# Nanobody mutations against rhamnulose-1-phosphate aldolase

The target was rhamnulose-1-phosphate aldolase from a Bacteroidales bacterium.

Target sequence: MLFTDTINLCAEVAGMLWQRGWAERNGGNLVVNITSDVDDNIRRLPPLVAPVAIGTTLEAIAGQYFYCKATGCRMRDLARKPMDNGVIIRIAPSGEAYEIIACKPLQPTSELPSHLAIHNYLAANRQEMKASLHTHPTELVALSHVEELCNTERMNETLWSMIPETRLFCPKGLGFLPYAEPGSQELADGTLEQLHEHDAVMWEKHGMIAVGTDMMDAFDTIDILNKAAQIRCAIPC

Starting nanobody, numbered sequentially along the chain: EVQLVESGGGLVQAGGSLRLSCVASGITDWGNYLAWYRQPPGNERDWVATIDDDDTYSADSVKGRFTVSRDNAKNTLYLQMNSLEPEDTATYYCWDLYYVIWGQGTLVTVSS

Co-folded model of the target and the binder:
């Protein structure tokens, strides 16, 4: 896949998130591994600013390249101008820092460390999975307010029972995490643990994150799960 | 074939000015991210300045002294370099993100 095709796919998904009402203001973020899409012209780019320490060593993604939503940017703006609202980074050979190499000296999403930890796991264990997507799908978040559904087993029994396509396309189901402070190590660690068994993780009263082979695949996982949630919410009491 | 050709380099005294040009050929719409980079002798290539539609960005080492601009009718990117210092001695390259290409470079030498 061409480098620009991968970024344009992110823009398309960002537009769909905005249209669905899942990305209010600067809500949500996305990161995609573009290592297979870069050539020597990209590899020779120097950093725009000093390297940024990650705070840990991410060996499996050392030397790899990512496109990331920039901090404070809106998904609807990314949809129109992805190069204005995202950055390209590369992980230092040490795995201990990242460099912002294009397009301008914007900061990546403040949640980048959590995404990089996920991508480090994916590179080591699930190499086909290139994309991670965090968003606020309305009906899934609504169901996460229902105490009886706030665990992996009960949430999935509910979602799978709505239409047959839910289990067909999401047989691993949705991992459920109880509320944890946004941006916390607790949320990040719990999310990574759930990704051993799932491709999507629900964050109680907050939102969710999904991984996929590309950004459309990550979006499709969220979309089918939220369709089940929409049906559940539409059933009269 | 898309090509970027830099020009305007040369020898200049410290405190002087130069204007570099980068002409693109083989394209009809040059509306992407365009940048100047430089490679000092014996060193790695460094970012100098970027122009992105209406916005410009510059490295701290050249801010206030160098100005990037463009002329879309001529498919030309410019770098106006003022108050030149010996540390500005480098080969200057233009770069286009959309076509993912570099120019061949133009040498600037600033004597003290």
């Amino acid at each position: 896949m061409l480098f620009t095709d991968t970024i344009n796919l992110c823009a398309e998904v960002a537009g769909m998130l905005w249209q669905r009402g899942w990305a209010e203001r600067n809500g949500g973020n996305l990161v995609v591994n573009i290592t297979s899409d870069v050539d020597d012209n990209i590899r020779r780019l120097p950093p725009l600013v000093a390297p940024v320490a990650i705070g840990t060593t991410l060996e499996a993604i050392a030397g790899q390249y990512f496109y990331c939503k920039a901090t404070g940017c809106r998904m609807r703006d990314l949809a129109r101008k992805p190069m204005d609202n995202g950055v390209i980074i590369r992980i230092a050979p040490s795995g201990e820092a990242y460099e912002i190499i294009a397009c301008k000296p914007l900061q990546p999403t403040s949640e980048l460390p959590s995404h990089l930890a996920i991508h480090n796991y994916l590179a080591a264990n699930r190499q086909e999975m290139k994309a991670s997507l965090h968003t606020h799908p309305t009906e899934l978040v609504a169901l996460s307010h229902v105490e009886e559904l706030c665990n992996t087993e009960r949430m999935n029994e509910t979602l799978w029972s709505m239409i047959p396509e839910t289990r067909l396309f999401c047989p691993k189901g949705l991992g459920f995490l109880p509320y944890a402070e946004p941006g916390s190590q607790e949320l990040a660690d719990g999310t990574l643990e759930q990704l051993h068994e799932h491709d999507a993780v629900m964050w109680e009263k907050h939102g969710m994150i999904a991984v996929g082979t590309d950004m459309m695949d990550a979006f499709d996982t969220i979309d089918i799960l939220n369709k089940a949630a929409q049906i559940r919410c539409a059933i009269p009491c | 074939e898309v090509q970027l050709v830099e020009s305007g380099g040369g020898l200049v005294q410290a405190g002087g000015s130069l204007r570099l040009s980068c002409v693109a050929s083989g394209i009809t719409d040059w509306g992407n991210y365009l940048a100047w980079y430089r490679q000092p002798p014996g060193n790695e290539r460094d970012w100098v300045a970027t122009i992105d539609d209406d916005d410009t960005y510059s490295a701290d080492s050249v801010k206030g002294r160098f100005t990037v601009s463009r002329d879309n009718a001529k498919n030309t990117l410019y770098l106006q370099m003022n108050s030149l210092e010996p540390e500005d001695t480098a080969t200057y390259y233009c770069w286009d993100l959309y076509y993912v290409i570099w120019g061949q470079g133009t040498l600037v030498t600033v004597s003290s």

All structures and binding outcomes described here were computed, and none was measured experimentally.

## Step 1: Tyr33→Trp/Asp55→Glu/Val100→Glu

Relative to the starting design, the first baseline, Tyr33→Trp/Asp55→Glu/Val100→Glu had a strongly negative predicted effect. No reliable binding pose was found. In the baseline, CDR1 Tyr33 packed against target Met83 and Cys103 and hydrogen-bonded to Asp84, while CDR3 Val100 lay against target Phe3 and Ile42. CDR2 Asp55 had no stable contact. Placing a charge on the hydrophobic Phe3/Ile42 patch was a plausible cost, although the mutations were not separated.

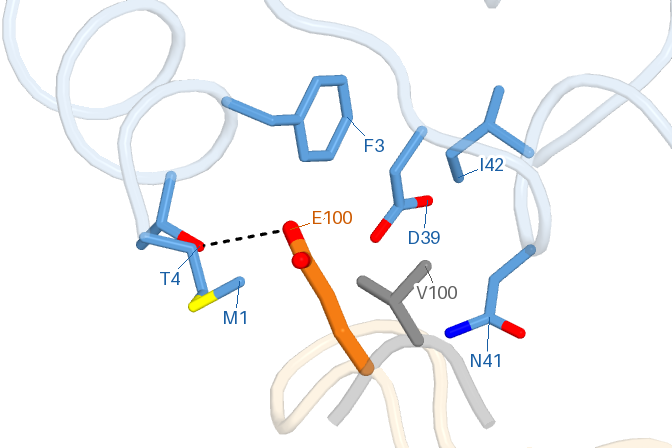
Val100→Glu near target Phe3, Asn41 and Ile42, with the old side chain in gray, the new one in orange and target residues in blue. In every panel, a dashed line is a polar contact in that particular model; the text goes by what most predictions agree on, which may be fewer bonds.

## Step 2: Asp54→Glu

Asp54→Glu was favored by the calculation and entered the baseline. The mutation lengthened a CDR2 side chain while keeping its charge. Neither residue engaged the target consistently, so the contacts did not explain the gain.

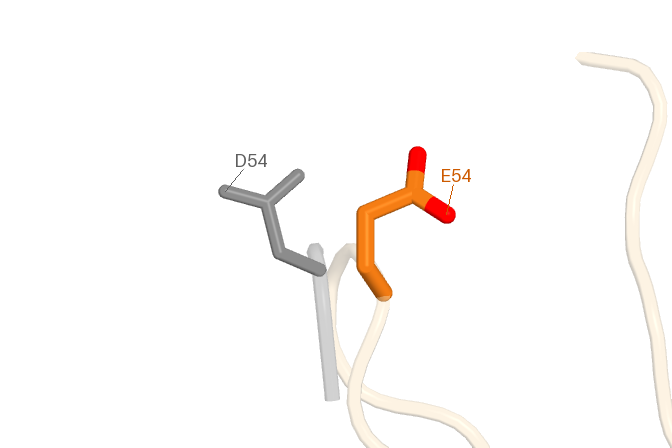
Asp54→Glu, with no target residue near enough to be drawn.

## Step 3: Tyr98→His

Tyr98→His had an essentially neutral predicted effect and was not retained. Both aromatic rings at this CDR3 position only grazed target Thr4, which may explain the tolerance. Binder Thr50 gained a hydrogen bond to the backbone of target Cys103, without evident benefit.

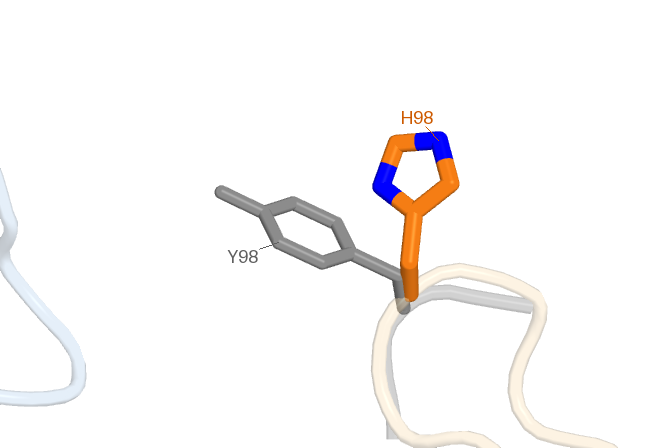
Tyr98→His, with no target residue within drawing range.

## Step 4: Ile101→Leu

For Ile101→Leu, the predicted effect was negative, and the baseline was kept. CDR3 Ile101 had brushed target Asn41, whereas leucine made no lasting contact. Binder Asp53 came close to the like-charged target Asp84, and binder Thr50 again bonded to the target Cys103 backbone. These small shifts offered no firm explanation.

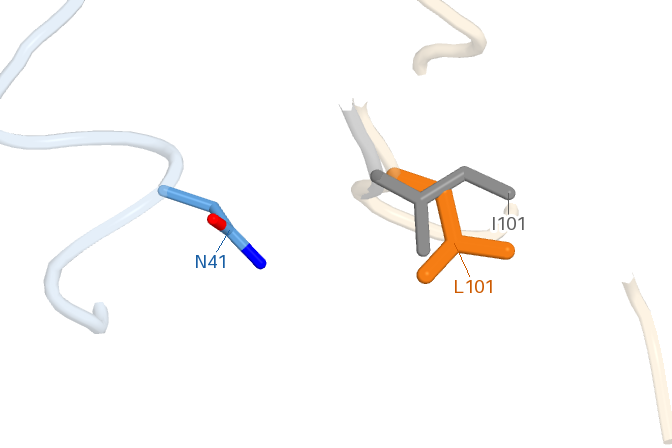
Ile101→Leu beside target Asn41.

## Step 5: Asp52→Asn/Leu97→Phe/Tyr98→Trp/Tyr99→Phe

Asp52→Asn/Leu97→Phe/Tyr98→Trp/Tyr99→Phe left the prediction about level, and the baseline stood. In CDR2, Asn52 gave up a salt bridge to target Lys104 but replaced a like-charge approach to Asp84 with a hydrogen bond. In CDR3, Phe97 kept target Cys103 and traded Phe3 and Met83 for Ala102, Trp98 packed against target Thr4, and position 99 remained out of contact. Framework Trp102 lost its packing and hydrogen bond with target Asn41. Gains and losses may have cancelled.

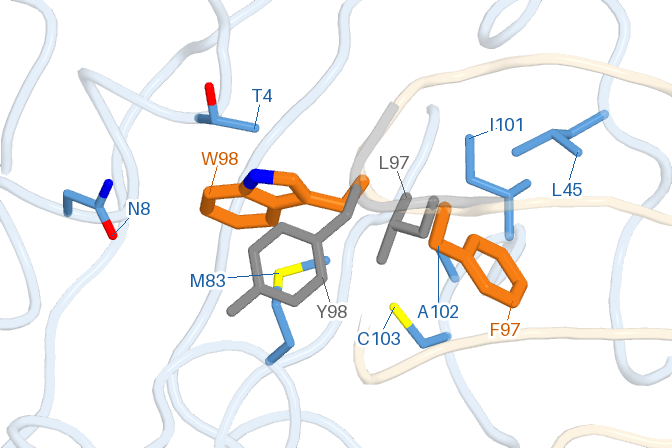
Leu97→Phe and Tyr98→Trp near target Thr4, Met83, Ala102 and Cys103.

## Step 6: Thr50→Asn/Asp52→Glu/Val100→Thr

Thr50→Asn/Asp52→Glu/Val100→Thr was strongly disfavored by the calculation and was discarded. The variant had no dependable pose. In CDR2, Thr50 had lightly touched target Cys103, and Asp52 had paired with target Lys104. Threonine resembles valine in shape but would bring a hydroxyl to target Phe3 and Ile42. As in step 1, polarity at binder position 100 was a possible cause that was not isolated.

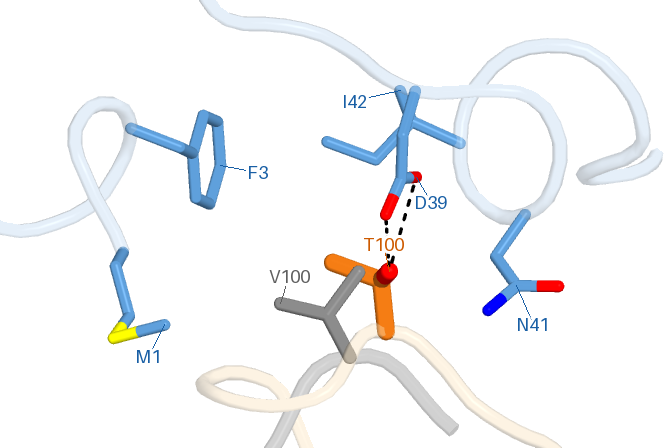
Val100→Thr near target Phe3, Asn41 and Ile42.

## Step 7: Asn32→Glu/Leu97→Ala/Val100→Ile

With Asn32→Glu/Leu97→Ala/Val100→Ile, the predicted effect was strongly positive, and all three mutations joined the baseline. CDR1 Asn32 had lacked a stable contact, whereas Glu32 formed a salt bridge with target Lys81, despite the nearby Asp84. Ala97 gave up leucine's packing on target Phe3, Met83 and Cys103, only grazing Leu2 and Cys103. Ile100 kept target Ile42 and the backbone hydrogen bond to Asn41, and exchanged Phe3 for Met1 and Leu2. The new charge pair and the larger hydrophobic side chain at position 100 could both have contributed.

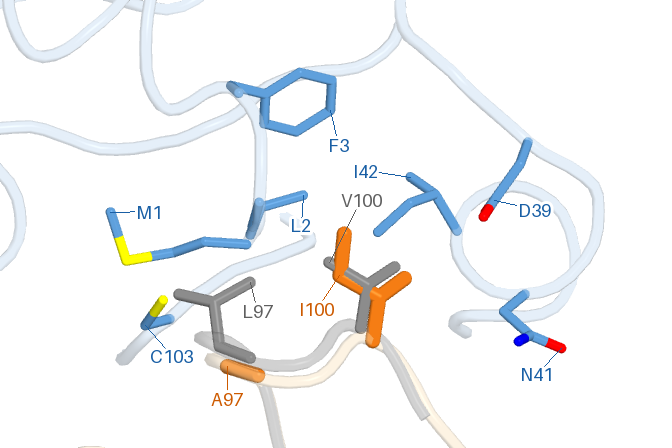
Val100→Ile and Leu97→Ala near target Met1, Leu2, Ile42 and Cys103.

## Step 8: Glu32→Gly

Glu32→Gly had a strongly negative predicted effect, so glutamate stayed. Glycine removed the side chain that paired with target Lys81, and no credible pose remained. This single mutation showed that Glu32 mattered in this baseline, probably through the salt bridge, although glycine may also have loosened CDR1.

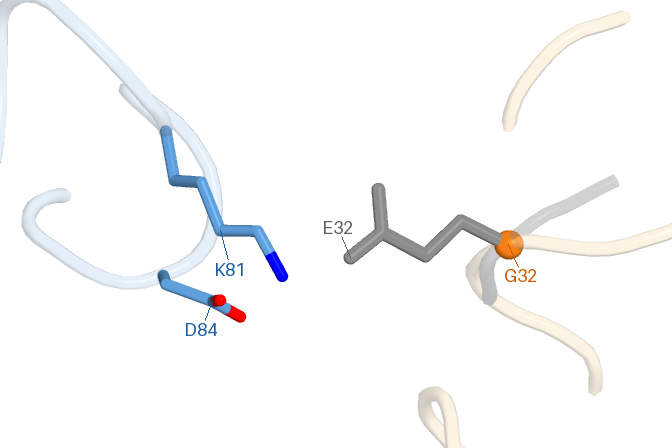
Glu32→Gly laid onto the earlier design's pose, near target Lys81 and Asp84.

## Step 9: Trp95→Ile

Trp95→Ile was heavily disfavored by the calculation and was not kept. CDR3 Trp95 had packed against target Asn41 and Leu45, while the smaller isoleucine scarcely reached Leu45. Binder Tyr33, Ala97 and Ile100 picked up packing on target Asp84, Cys103 and Asn41, respectively, but Ile100 lost Leu2. In this baseline, the rearrangement apparently did not make up for the missing ring.

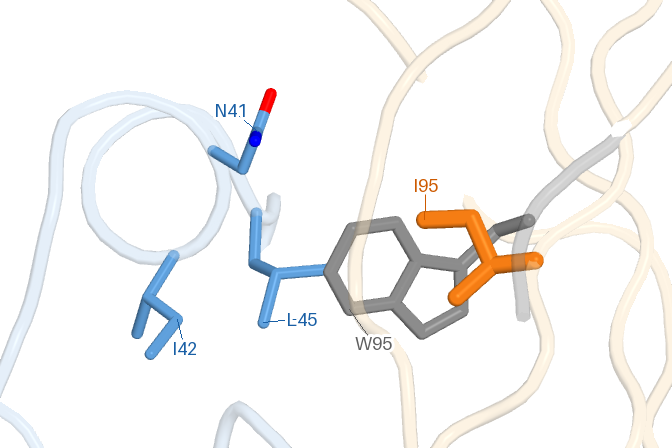
Trp95→Ile near target Asn41, Ile42 and Leu45.

## Step 10: Tyr33→Gly/Asp53→Asn/Tyr57→Glu/Tyr98→Met

The predicted effect of Tyr33→Gly/Asp53→Asn/Tyr57→Glu/Tyr98→Met was strongly negative, and the baseline was unchanged. No pose could be assigned with confidence. Binder Tyr33 had packed and hydrogen-bonded around target Met83 and Asp84, and CDR2 Asp53 had paired with target Lys81. CDR2 Tyr57 had rested on target Lys104 and Pro105, and binder Tyr98 on target Met1. With three rings and a salt bridge removed together, no single mutation could be held responsible.

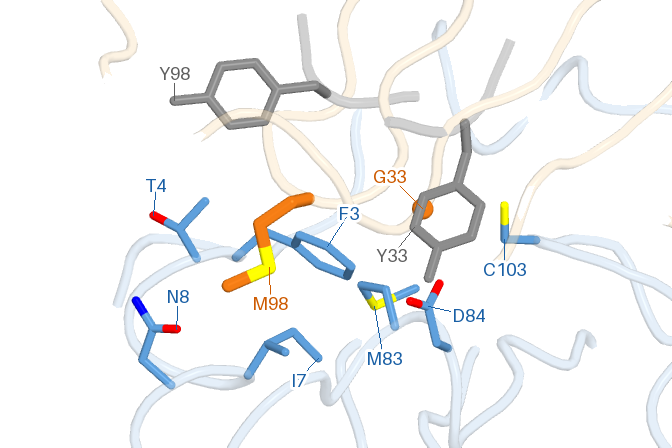
Tyr33→Gly and Tyr98→Met near target Thr4, Asn8, Met83, Asp84 and Cys103.

## Step 11: Thr28→Asp/Tyr33→Asp/Ala97→Leu

Thr28→Asp/Tyr33→Asp/Ala97→Leu was also strongly disfavored by the calculation and was dropped. CDR1 position 28 stayed out of contact. Binder Asp33 formed a salt bridge with target Lys104, but lost tyrosine's packing and hydrogen bonds and put a negative charge beside target Asp84. Binder Leu97 packed against target Met83 and Cys103. Further contacts formed around Cys103, while framework Trp102 left target Arg44. Repulsion at position 33 may have contributed to the outcome.

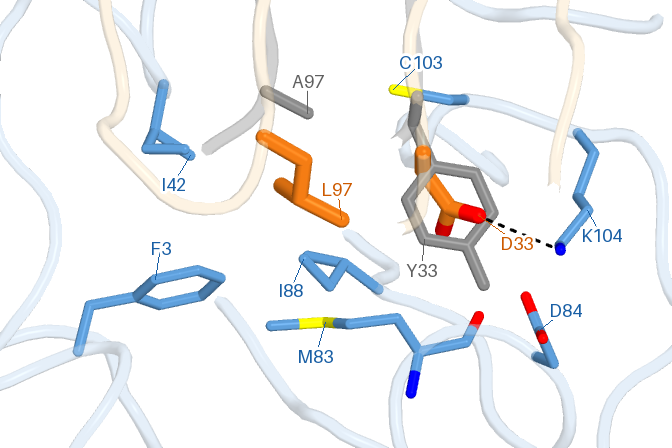
Tyr33→Asp and Ala97→Leu near target Met83, Asp84, Cys103 and Lys104.

## Step 12: Gly31→Glu

Gly31→Glu produced a large negative predicted effect and was not adopted. Neither residue at this CDR1 position held a target contact. Binder Tyr57 lost its hydrogen bond to target Lys104, and binder Ile100 lost its packing on target Leu2. An indirect change in loop shape was possible, but the contacts did not account for the size of the effect.

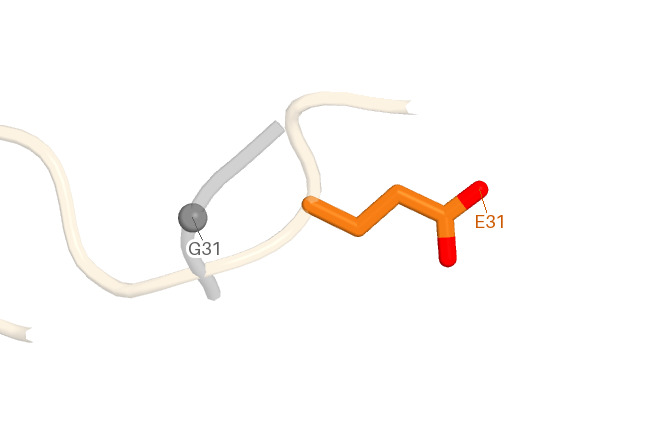
Gly31→Glu, with the old binder laid onto the new pose and no target residue near enough to be drawn.

## Step 13: Trp30→Phe/Gly31→Glu/Tyr33→Gly/Trp95→Ile

Trp30→Phe/Gly31→Glu/Tyr33→Gly/Trp95→Ile was favored by the calculation and became the baseline. CDR1 position 30 remained out of contact, binder Glu31 grazed target Lys81, and binder Ile95 left target Asn41 and Leu45 to brush Cys103. Gly33 lost the tyrosine's packing but hydrogen-bonded through its backbone to target Asp84. Binder Glu32 exchanged its salt bridge for packing along target Lys81, Pro82 and Met83, with hydrogen bonds to the Met83 and Asp84 backbone.

Gly31→Glu and Trp95→Ile had each been strongly disfavored alone, so their effects depended on the accompanying mutations. Removing the ring at position 33 may have let CDR1 settle closer to the target, although no variant tested that change alone.

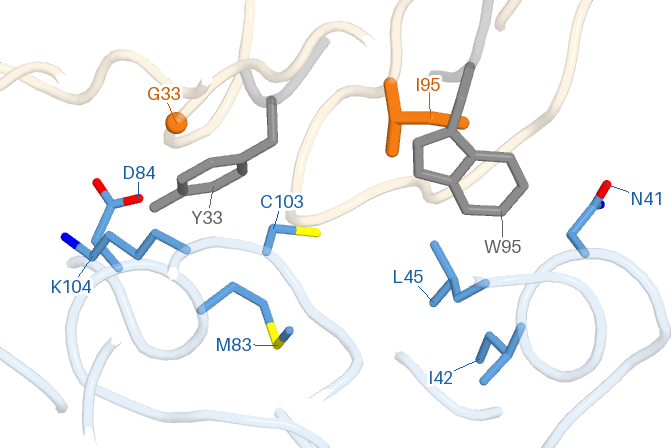
Tyr33→Gly and Trp95→Ile near target Leu45, Met83, Asp84 and Cys103.

## Step 14: Glu32→Gly/Tyr98→Glu/Tyr99→Arg

Glu32→Gly/Tyr98→Glu/Tyr99→Arg had a negative predicted effect and was not carried forward. Binder Gly32 kept none of glutamate's contacts with target Lys81 through Asp84. In the new baseline, binder Tyr98 packed against target Thr4 and Asn8 and hydrogen-bonded to Asn8, whereas Glu98 only skimmed Phe3, Thr4 and Met83. Binder Arg99 gained packing on target Thr4, but this apparently did not offset the losses.

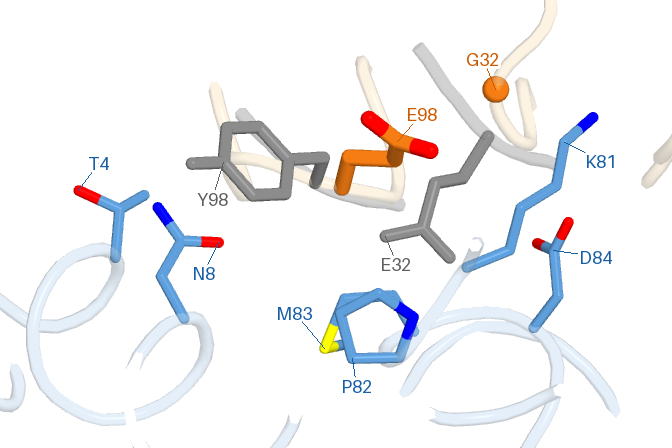
Glu32→Gly and Tyr98→Glu near target Thr4, Asn8, Lys81, Pro82 and Met83.

## Step 15: Ala97→Phe

Ala97→Phe was strongly disfavored by the calculation, and alanine was retained. Binder Ala97 packed against target Cys103, and phenylalanine extended this to Leu45 and Ala102. However, framework Trp102 lost its hydrogen bonds with target Asn41, and framework Tyr37 lost target Leu48. The ring may have pushed these anchors out of place. Phe97 had been tolerated among the mutations of step 5, so its cost probably depended on the surrounding residues.

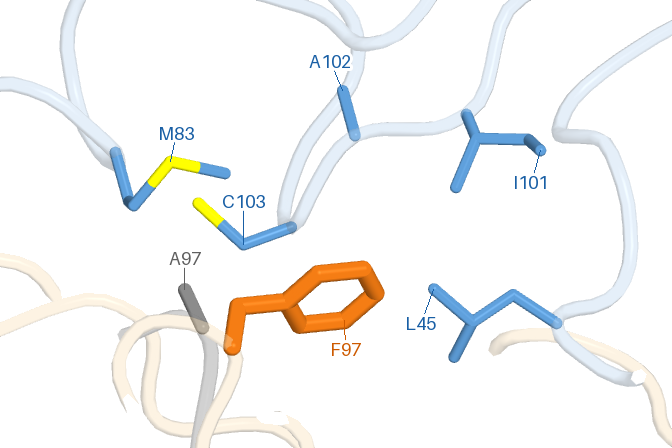
Ala97→Phe near target Leu45, Ala102 and Cys103.

## Step 16: Tyr98→Ile

For Tyr98→Ile, the predicted effect was strongly negative, and tyrosine stayed. Isoleucine lost the packing on target Thr4 and Asn8 and the hydrogen bond to Asn8, making only glancing contact with Phe3, Thr4 and Met83. Binder Glu32 and Tyr37 also lost packing on target Pro82 and Leu45, respectively. Together with the earlier tolerance of histidine and tryptophan, this suggested that the position suited an aromatic ring able to hydrogen-bond.

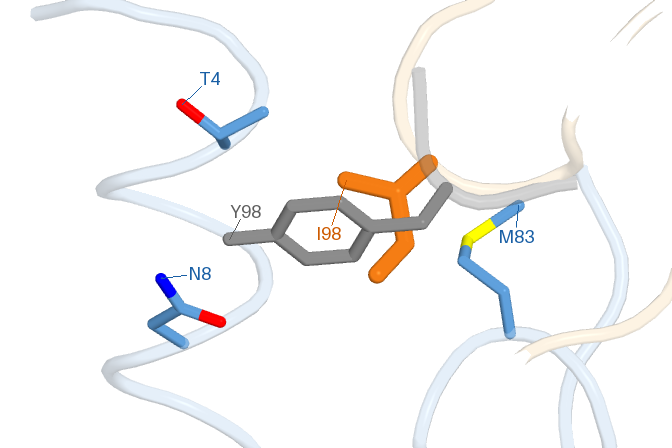
Tyr98→Ile near target Thr4, Asn8 and Met83.

## Final design

The best design came from step 13 and carried Trp30→Phe/Gly31→Glu/Asn32→Glu/Tyr33→Gly/Asp54→Glu/Trp95→Ile/Leu97→Ala/Val100→Ile. The calculation strongly favored it over the starting nanobody and modelled its interface with confidence.

Final sequence: EVQLVESGGGLVQAGGSLRLSCVASGITDFEEGLAWYRQPPGNERDWVATIDDEDTYSADSVKGRFTVSRDNAKNTLYLQMNSLEPEDTATYYCIDAYYIIWGQGTLVTVSS

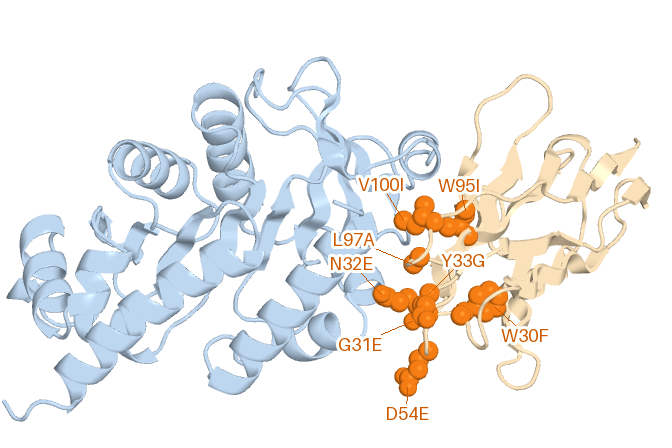
The final complex, with the target in pale blue, the binder in pale orange and the side chains that differ from the start as orange spheres.

## What the predictions favored

On the target's hydrophobic patch of Phe3, Ile42 and Leu45, the predictions favored a nonpolar side chain at binder position 100, ultimately isoleucine. Framework Tyr37, Trp47 and Trp102, never mutated, covered the neighboring target stretch from Asn41 to Leu48. Target Thr4 and Asn8 were best met by a hydrogen-bonding aromatic residue at binder position 98, and target Cys103 by a small residue at position 97.

Along target Lys81 to Asp84, the predictions favored glutamate at binder position 32, with Gly33 acceptable as part of the step 13 combination. Binder Asp53 and Asp52 supplied salt bridges to target Lys81 and Lys104, and binder Tyr57 packed against Lys104 and Pro105.

The changes to avoid, according to the calculation, were glycine at binder position 32, leucine at 101 and, in the final design, phenylalanine at 97 or isoleucine at 98. Polar residues at 100 and aspartate at 33 were also suspect, though tested only in combinations. Glu31 and Ile95 were favored only when introduced together with Phe30 and Gly33, and each was strongly disfavored on its own.